Designing a nanobody against an archaeal Double Cache domain

The target was a Double Cache domain-containing protein from the archaeal order Methanomicrobiales, and the chain used may represent a single domain of it.

Target sequence: MRTREQVTELVNLTAGAMEKDAPGTIARINAGEHPFWDRENRALYVFVYDTNVTIVAEADNPRLIGVNMKGKTDVAGTPFREQIVEKALAGGTGWVDYIWMIPDRNGVYSKSAYFRRVEGSDSATYIVASGMYTPCAE

The binder was a nanobody of 118 residues. Both chains are numbered sequentially here, rather than by an antibody numbering scheme.

Starting nanobody sequence: EVQLQESGGGLVQAGGSLRLSCAASGSTLTPKIMGWYRQAPGKQREVVAVISIDGGRLYVDSVKGRFTISRDNAKNTVYLQMNSLKPEDTAVYYCNVNLDYYGVDEEWGKGTLVTVSS

Folding the sequences together gives this model.
Amino acid sequence: MRTREQVTELVNLTAGAMEKDAPGTIARINAGEHPFWDRENRALYVFVYDTNVTIVAEADNPRLIGVNMKGKTDVAGTPFREQIVEKALAGGTGWVDYIWMIPDRNGVYSKSAYFRRVEGSDSATYIVASGMYTPCAE
Amino acid sequence: EVQLQESGGGLVQAGGSLRLSCAASGSTLTPKIMGWYRQAPGKQREVVAVISIDGGRLYVDSVKGRFTISRDNAKNTVYLQMNSLKPEDTAVYYCNVNLDYYGVDEEWGKGTLVTVSS
Repeated sequence: MRTREQVTELVNLTAGAMEKDAPGTIARINAGEHPFWDRENRALYVFVYDTNVTIVAEADNPRLIGVNMKGKTDVAGTPFREQIVEKALAGGTGWVDYIWMIPDRNGVYSKSAYFRRVEGSDSATYIVASGMYTPCAE
Repeated sequence: EVQLQESGGGLVQAGGSLRLSCAASGSTLTPKIMGWYRQAPGKQREVVAVISIDGGRLYVDSVKGRFTISRDNAKNTVYLQMNSLKPEDTAVYYCNVNLDYYGVDEEWGKGTLVTVSS
């Protein structure tokens, strides 16, 4: 697992890249390129929402690009994507916790996602995020 | 379109057992996540247990050790074995399936009532 510092560093690096070249950065994220999807820890990846909770970039699953996620929750009913966007618009940065099941692993995990609002080179507002996993408390 | 058929609800005395079943039909895909949720009168619907296609499980704390979720991927069916039932388990139990891990292709059952008398 990665530390909170590694997650925040990845988000901040990505936000900086978005400020300089949002379309190019989005294309690299969606292509699964390093550093936006870590070569050694495949659970460390970037995802990006617009202000309408639409997936702009998803390194982990490109079939989600363009899907609006309003009304969608984790398995416990947490609308974490709406929370990420809402909190990013209100406060710029923060953390959100939710439940995630990983396809290639047994068990259920807590995921903590760090998010950052950024104004891209194209003058659009994006919410850049990445997360880390912990086993759920028993 | 996925359709869900729930069974196994009913009235049982405290300390008793029930087994809920829910079969998913209308899709050739095996659901990635199947689960049981419940709603007691005057309360929000809450997760009871979920199981992923590869056997990962989540239980709410109040049912750990008493309830067991399982699934039969060949039949697209999820089960909830409910033992040592308590009056506070009284609720409408809803089956839920997701064809993905992201909550996009989700379907709910109509619910089955479980009543636990003291």

The site on the target combined a strand segment carrying W100 and M101, the nearby P103 and V108, and a largely looped stretch from D60 to A76. All structures and effects on binding described here were computed, so they are plausible estimates and not measurements.

In the starting model, the binder's I33 in CDR1 and V50, S52 and L58 in CDR2 lay across the target's V75, M101 and V108. From the framework, Y37 hydrogen-bonded to the backbone of target V75, and V47 rested against target A76. CDR3 contributed Y101, Y102 and V104. Each round tested a change against the parent, meaning the best design up to that point.

The first round tested V104D in CDR3, and the variant's predicted grip on the target was far looser than before. The valine had rested against target M69 while its backbone hydrogen-bonded to target K72. With aspartate, no reliable bound arrangement emerged, so there were no new contacts to examine. One plausible reading is that a carboxylate, which is costly to strip of water, was poorly suited to this nonpolar spot. The starting design remained the parent.

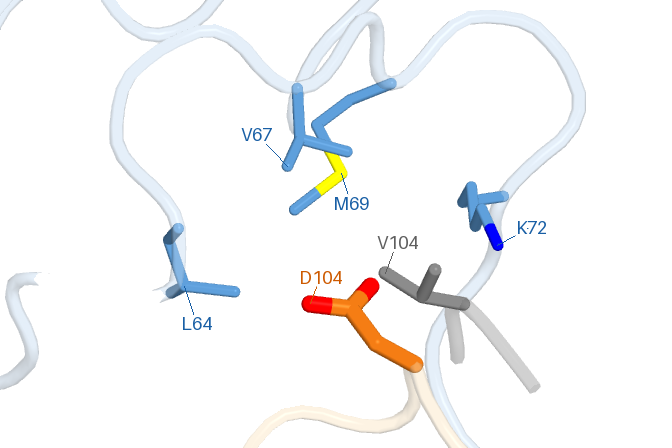
V104D beside target L64, V67, M69 and K72, with the old side chain in gray, the new one in orange and the target's residues in blue. Here and below, any dashes link polar atoms that lie close in one sampled model; the text goes by what most predictions agree on, which may be fewer bonds.

The second round made the change V50I in CDR2. Its predicted effect on binding was a large reduction. The valine had lain against target V75, whereas the isoleucine variant could not be placed on the target with any certainty. Isoleucine preserves the hydrophobic, branched character of valine and adds just one carbon. The site may have been sensitive to exact shape, but the contacts did not explain so large a loss. Valine was kept.

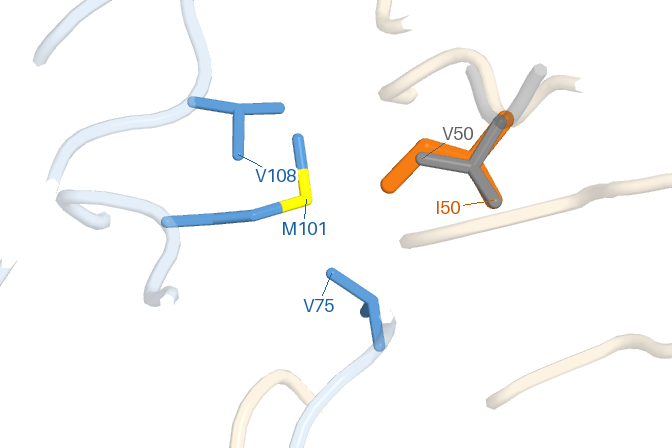
V50I with target V75, M101 and V108.

Next came Y101L in CDR3, which likely made the binder neither tighter nor looser than the parent. The tyrosine had covered the target's M101 and P103. Leucine kept M101, left P103 and reached W100 and V108 as the binder shifted on the target. Elsewhere, binder D100 gained a salt bridge with target R63, and binder Y102 came against target E58 and hydrogen-bonded to it. These gains may have offset the loss of the ring, and the change was not adopted.

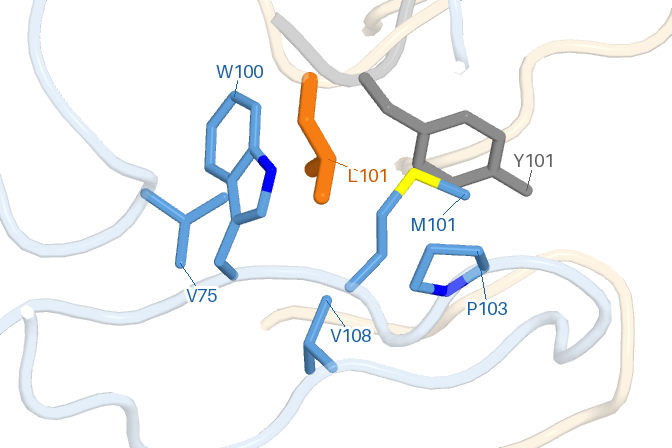
Y101L with target V75, W100, M101, P103 and V108.

According to the prediction, V104I in the fourth round left the binder about as good at holding the target as before. Isoleucine leaned against target L64, in place of the valine's contact with M69 and backbone hydrogen bond to K72. Neither original interaction therefore seemed indispensable, at least with another nonpolar contact available. The parent was unchanged.

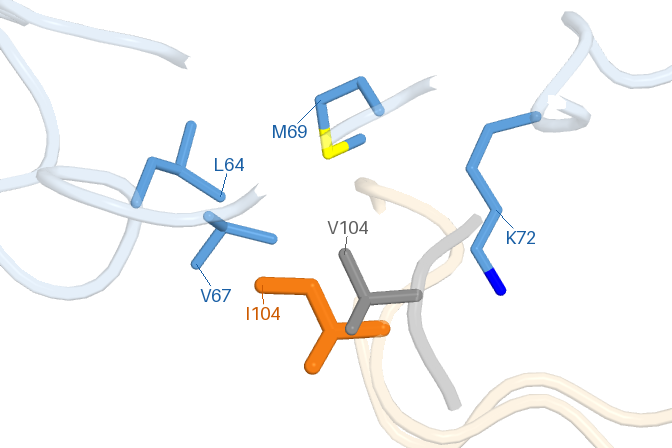
V104I with target L64, V67, M69 and K72.

The fifth round tried Y101W, and the variant's predicted hold on the target was firmer than the parent's. Tryptophan touched the same target residues as tyrosine had, M101 and P103, so no new partner accounted for the gain. Methionine and proline both sit well against aromatic faces, and the broader indole ring probably covered them more fully. The Y101W variant became the parent.

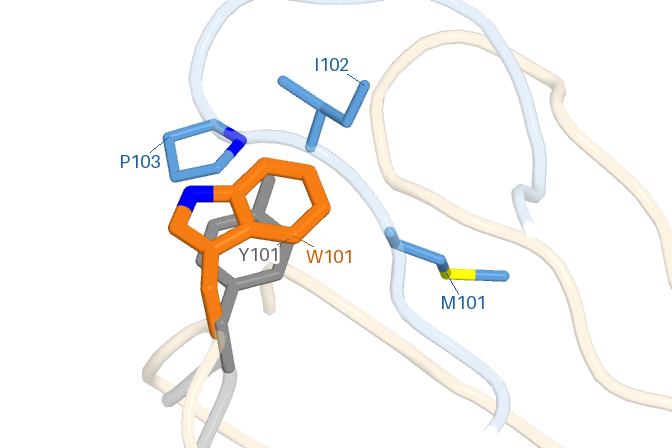
Y101W with target M101, I102 and P103.

The sixth round introduced N98R, also in CDR3, and the result was probably a much better binder. The asparagine had made no consistent contact with the target. Arginine hydrogen-bonded to the backbone of target T73 and D74, bonded to the T73 side chain, and lay against V75. Its length apparently carried a group rich in hydrogen-bond donors to a loop that offered acceptors. The acidic D74 may have welcomed the positive charge, although no salt bridge was seen. The parent now carried N98R+Y101W.

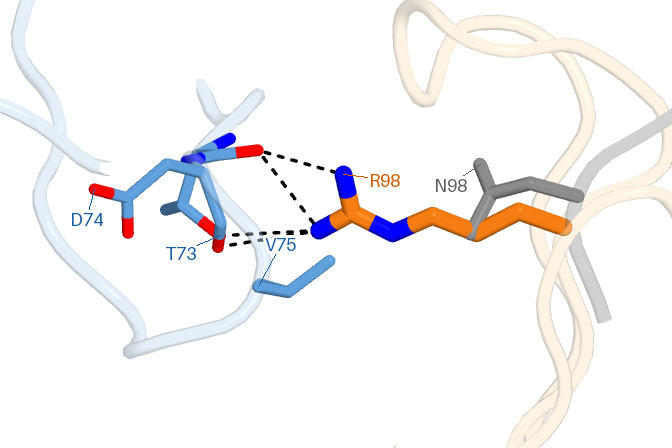
N98R with target T73, D74 and V75.

With Y102Q in the seventh round, the modelled grip was no tighter or looser than before. In this parent, the CDR3 tyrosine nestled against target N61, L64 and W100. Glutamine retained the contacts with L64 and W100 and formed a hydrogen bond to N61. An aromatic ring was apparently unnecessary here when a polar side chain could reach the same neighbours. Tyrosine stayed in the parent.

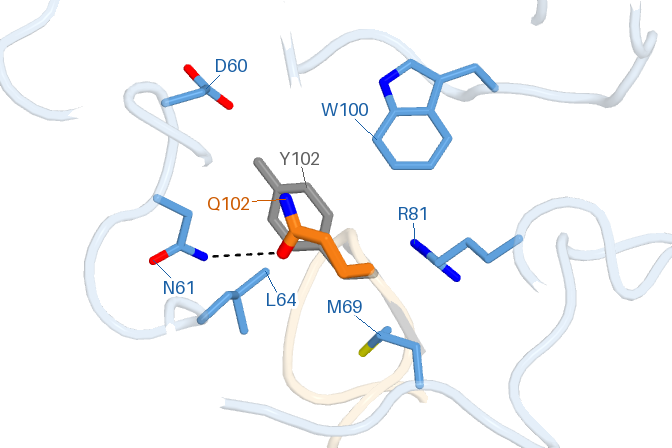
Y102Q with target D60, N61, L64, M69, R81 and W100.

The eighth round tested R98E, whose computed effect on binding was a steep reduction. Glutamate lost the arginine's hydrogen bonds to target T73 and D74 and only grazed V75. A carboxylate cannot donate hydrogen bonds to backbone carbonyls, and its negative charge may also have been unwelcome near D74. A new backbone hydrogen bond between binder G103 and target K72 did not make up the difference. Arginine was retained.

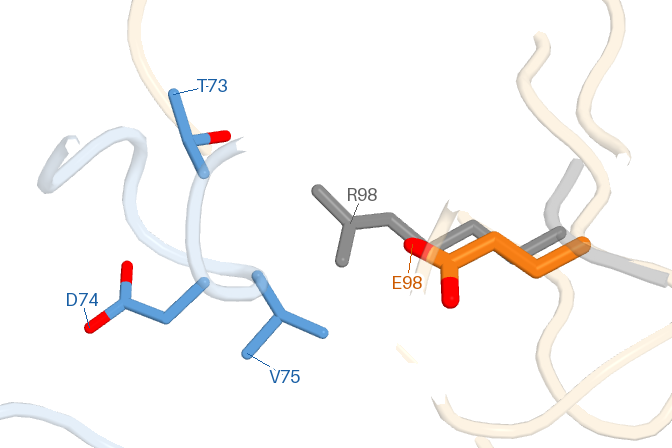
R98E with target T73, D74 and V75.

The ninth round turned to CDR2 with S52T, which likely left binding about as tight as the parent's. Serine had touched target M101, while threonine touched G107. Binder I33 and V50 also lost contact with M101. Binder D54 gave up its hydrogen bond to the backbone of target D104 and settled against N106, and binder Y102 gained a hydrogen bond to target E58. The added methyl group seemed to rearrange contacts without net benefit, and it was not carried forward.

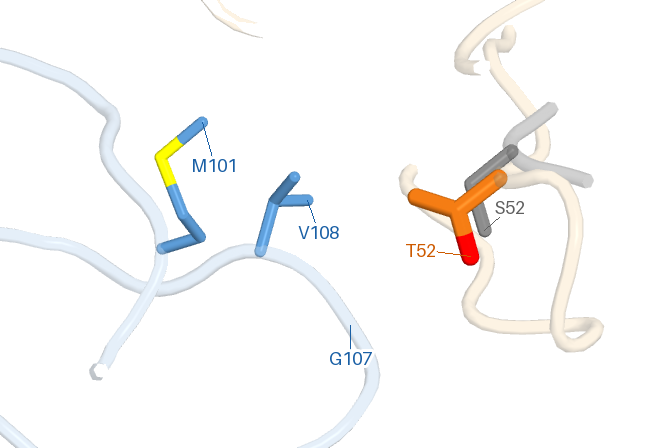
S52T with target M101, G107 and V108.

The prediction for V104A, in the tenth round, was a binder no better or worse at holding the target. The parent's valine touched target V67 and M69 and made the backbone hydrogen bond to K72. Alanine kept only the contact with M69. Since both a smaller and a larger nonpolar residue had been tolerated, the earlier loss with aspartate more likely reflected charge or polarity than size. Valine remained.

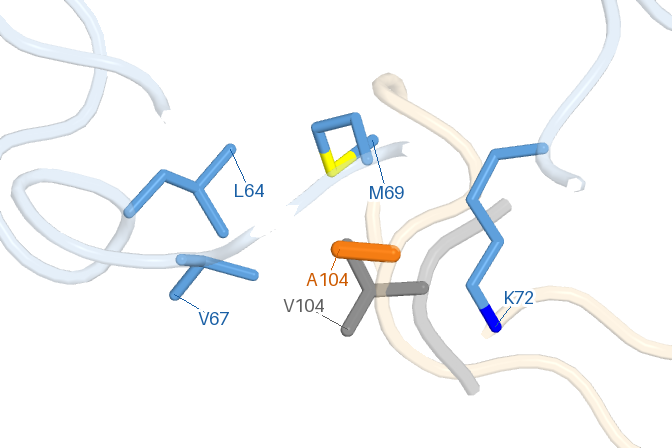
V104A with target L64, V67, M69 and K72.

In the eleventh round, the R98Y variant's predicted hold was much looser than the parent's. Tyrosine merely brushed target T73, D74 and V75, making none of the arginine's hydrogen bonds, and binder D54 lost its bond to the backbone of target D104. Bulk alone was evidently insufficient. Taken with the asparagine and glutamate results, this suggested that the loop favored arginine's combination of reach, flexibility and donor groups. The parent kept R98.

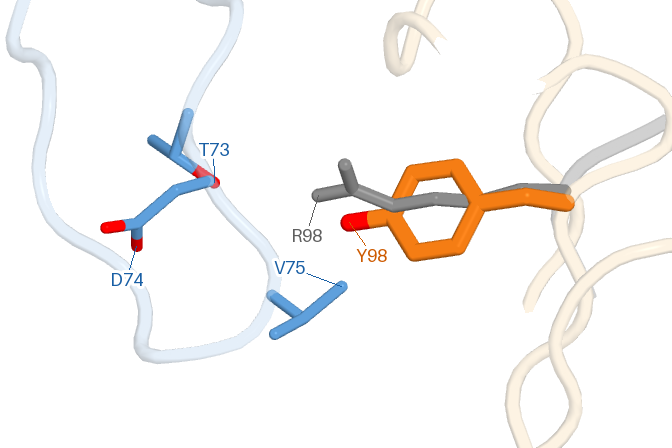
R98Y with target T73, D74 and V75.

The twelfth round tried R57L in CDR2, probably a neutral change for binding. The arginine had made only glancing contact with target M101, V108 and E138, and leucine just skimmed V108. A residue so marginal to the interface presumably had little to lose or gain by exchanging charge for hydrophobicity. The parent was left as it was.

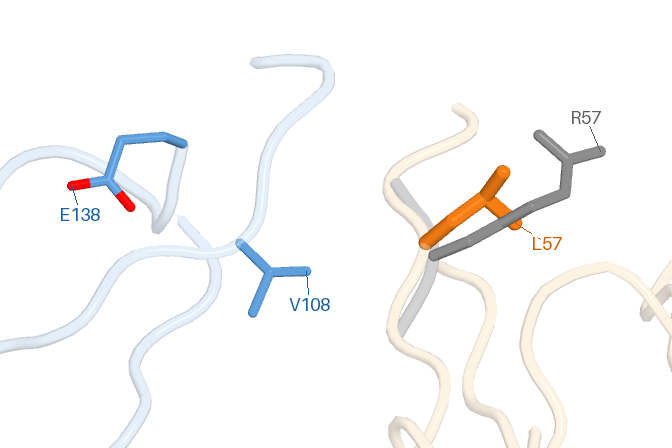
R57L with target V108 and E138.

The thirteenth round tested V50Y, and the expected grip on the target was looser than before. In this parent, valine touched both target V75 and M101. Tyrosine kept only V75, while binder Y37 gained a hydrogen bond to the backbone of target G77. Both replacements at position 50 were larger than valine, which suggested a snug site. Size could not be the whole explanation, however, because the bulkier tyrosine cost less than isoleucine had, albeit in a different parent. Valine was again retained.

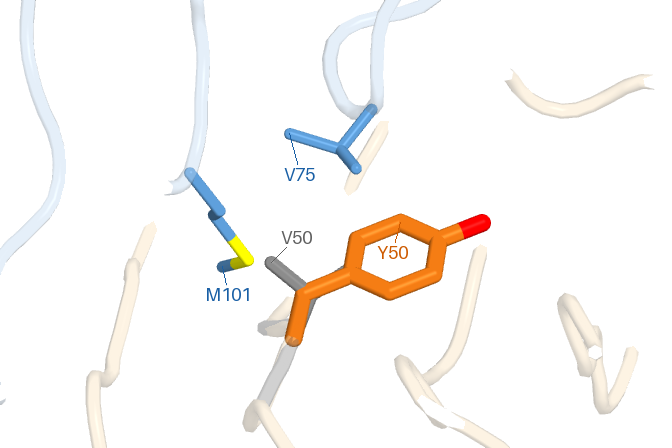
V50Y with target V75 and M101.

The fourteenth round made the change W101A, and its predicted effect was a reduction in binding. Alanine still touched target M101 but no longer reached P103. Binder V50 lost target M101, D54 lost its bond to the backbone of target D104, and L58 lost target V108. New interactions of D54 with target N106, L58 with target C136 and Y102 with target E58 did not compensate. The series at position 101 fitted a preference for broad nonpolar coverage: leucine had matched tyrosine, tryptophan had surpassed it, and alanine fell short of tryptophan, which stayed.

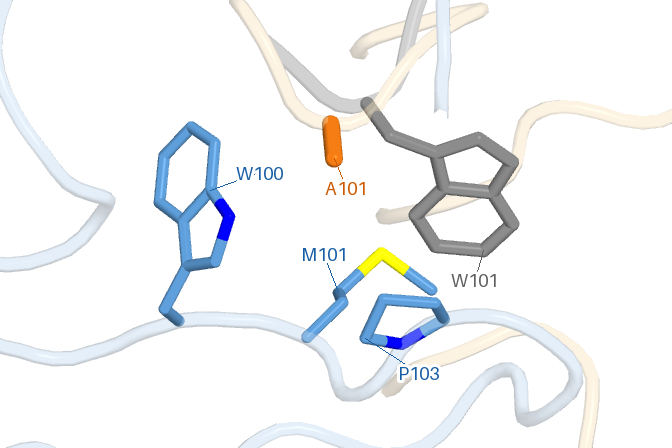
W101A with target W100, M101 and P103.

The fifteenth round tested Y102K, which likely made the binder neither tighter nor looser. Lysine gave up the tyrosine's contact with target N61 but kept L64 and W100, and it formed salt bridges with target E58 and D60. Its hydrocarbon stem probably stood in for part of the ring. Salt bridges must repay the cost of removing water from their charges, which may be why these brought no net gain. The change was not adopted.

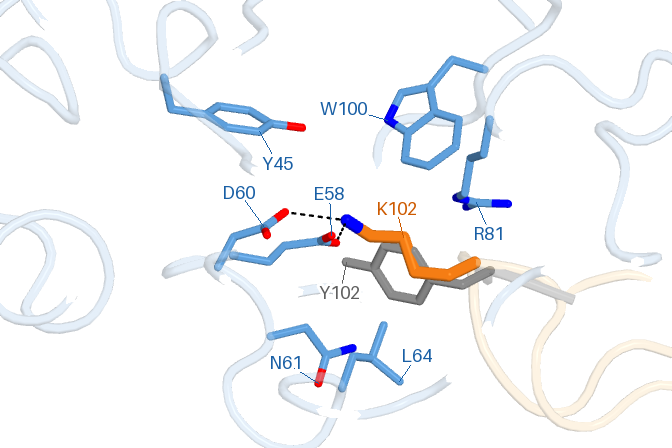
Y102K with target Y45, E58, D60, N61, L64, R81 and W100.

The best design overall was N98R+Y101W. It was predicted to bind far better than the starting nanobody, with moderate confidence in the modelled interface.

Final nanobody sequence: EVQLQESGGGLVQAGGSLRLSCAASGSTLTPKIMGWYRQAPGKQREVVAVISIDGGRLYVDSVKGRFTISRDNAKNTVYLQMNSLKPEDTAVYYCNVRLDWYGVDEEWGKGTLVTVSS

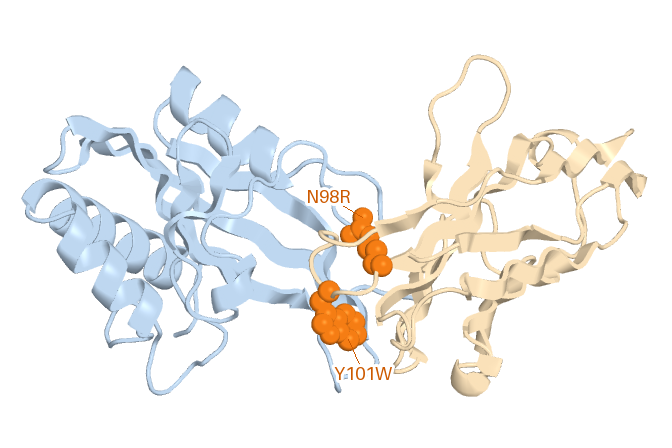
The whole final complex, with the target in pale blue, the binder in pale orange and the side chains that differ from the start as orange spheres.

For this target, the predictions favored two CDR3 anchors: arginine at binder position 98, hydrogen-bonding to the target's T73 and D74, and a broad aromatic side chain at 101, with tryptophan the best of those tried, covering the target's M101 and P103. They also favored valine at binder position 50, against target V75 and M101. Binder I33, Y37, V47, D54 and L58 contributed further contacts but were never varied, so their preferences remained unknown. There was more freedom at 102, where tyrosine, glutamine and lysine all reached target L64 and W100, and at 104, which accepted alanine, valine or isoleucine. Threonine at 52 and leucine at 57 made little difference. The choices to avoid, according to the predictions, were glutamate or tyrosine in place of R98, alanine at 101, isoleucine or tyrosine at 50, and aspartate at 104.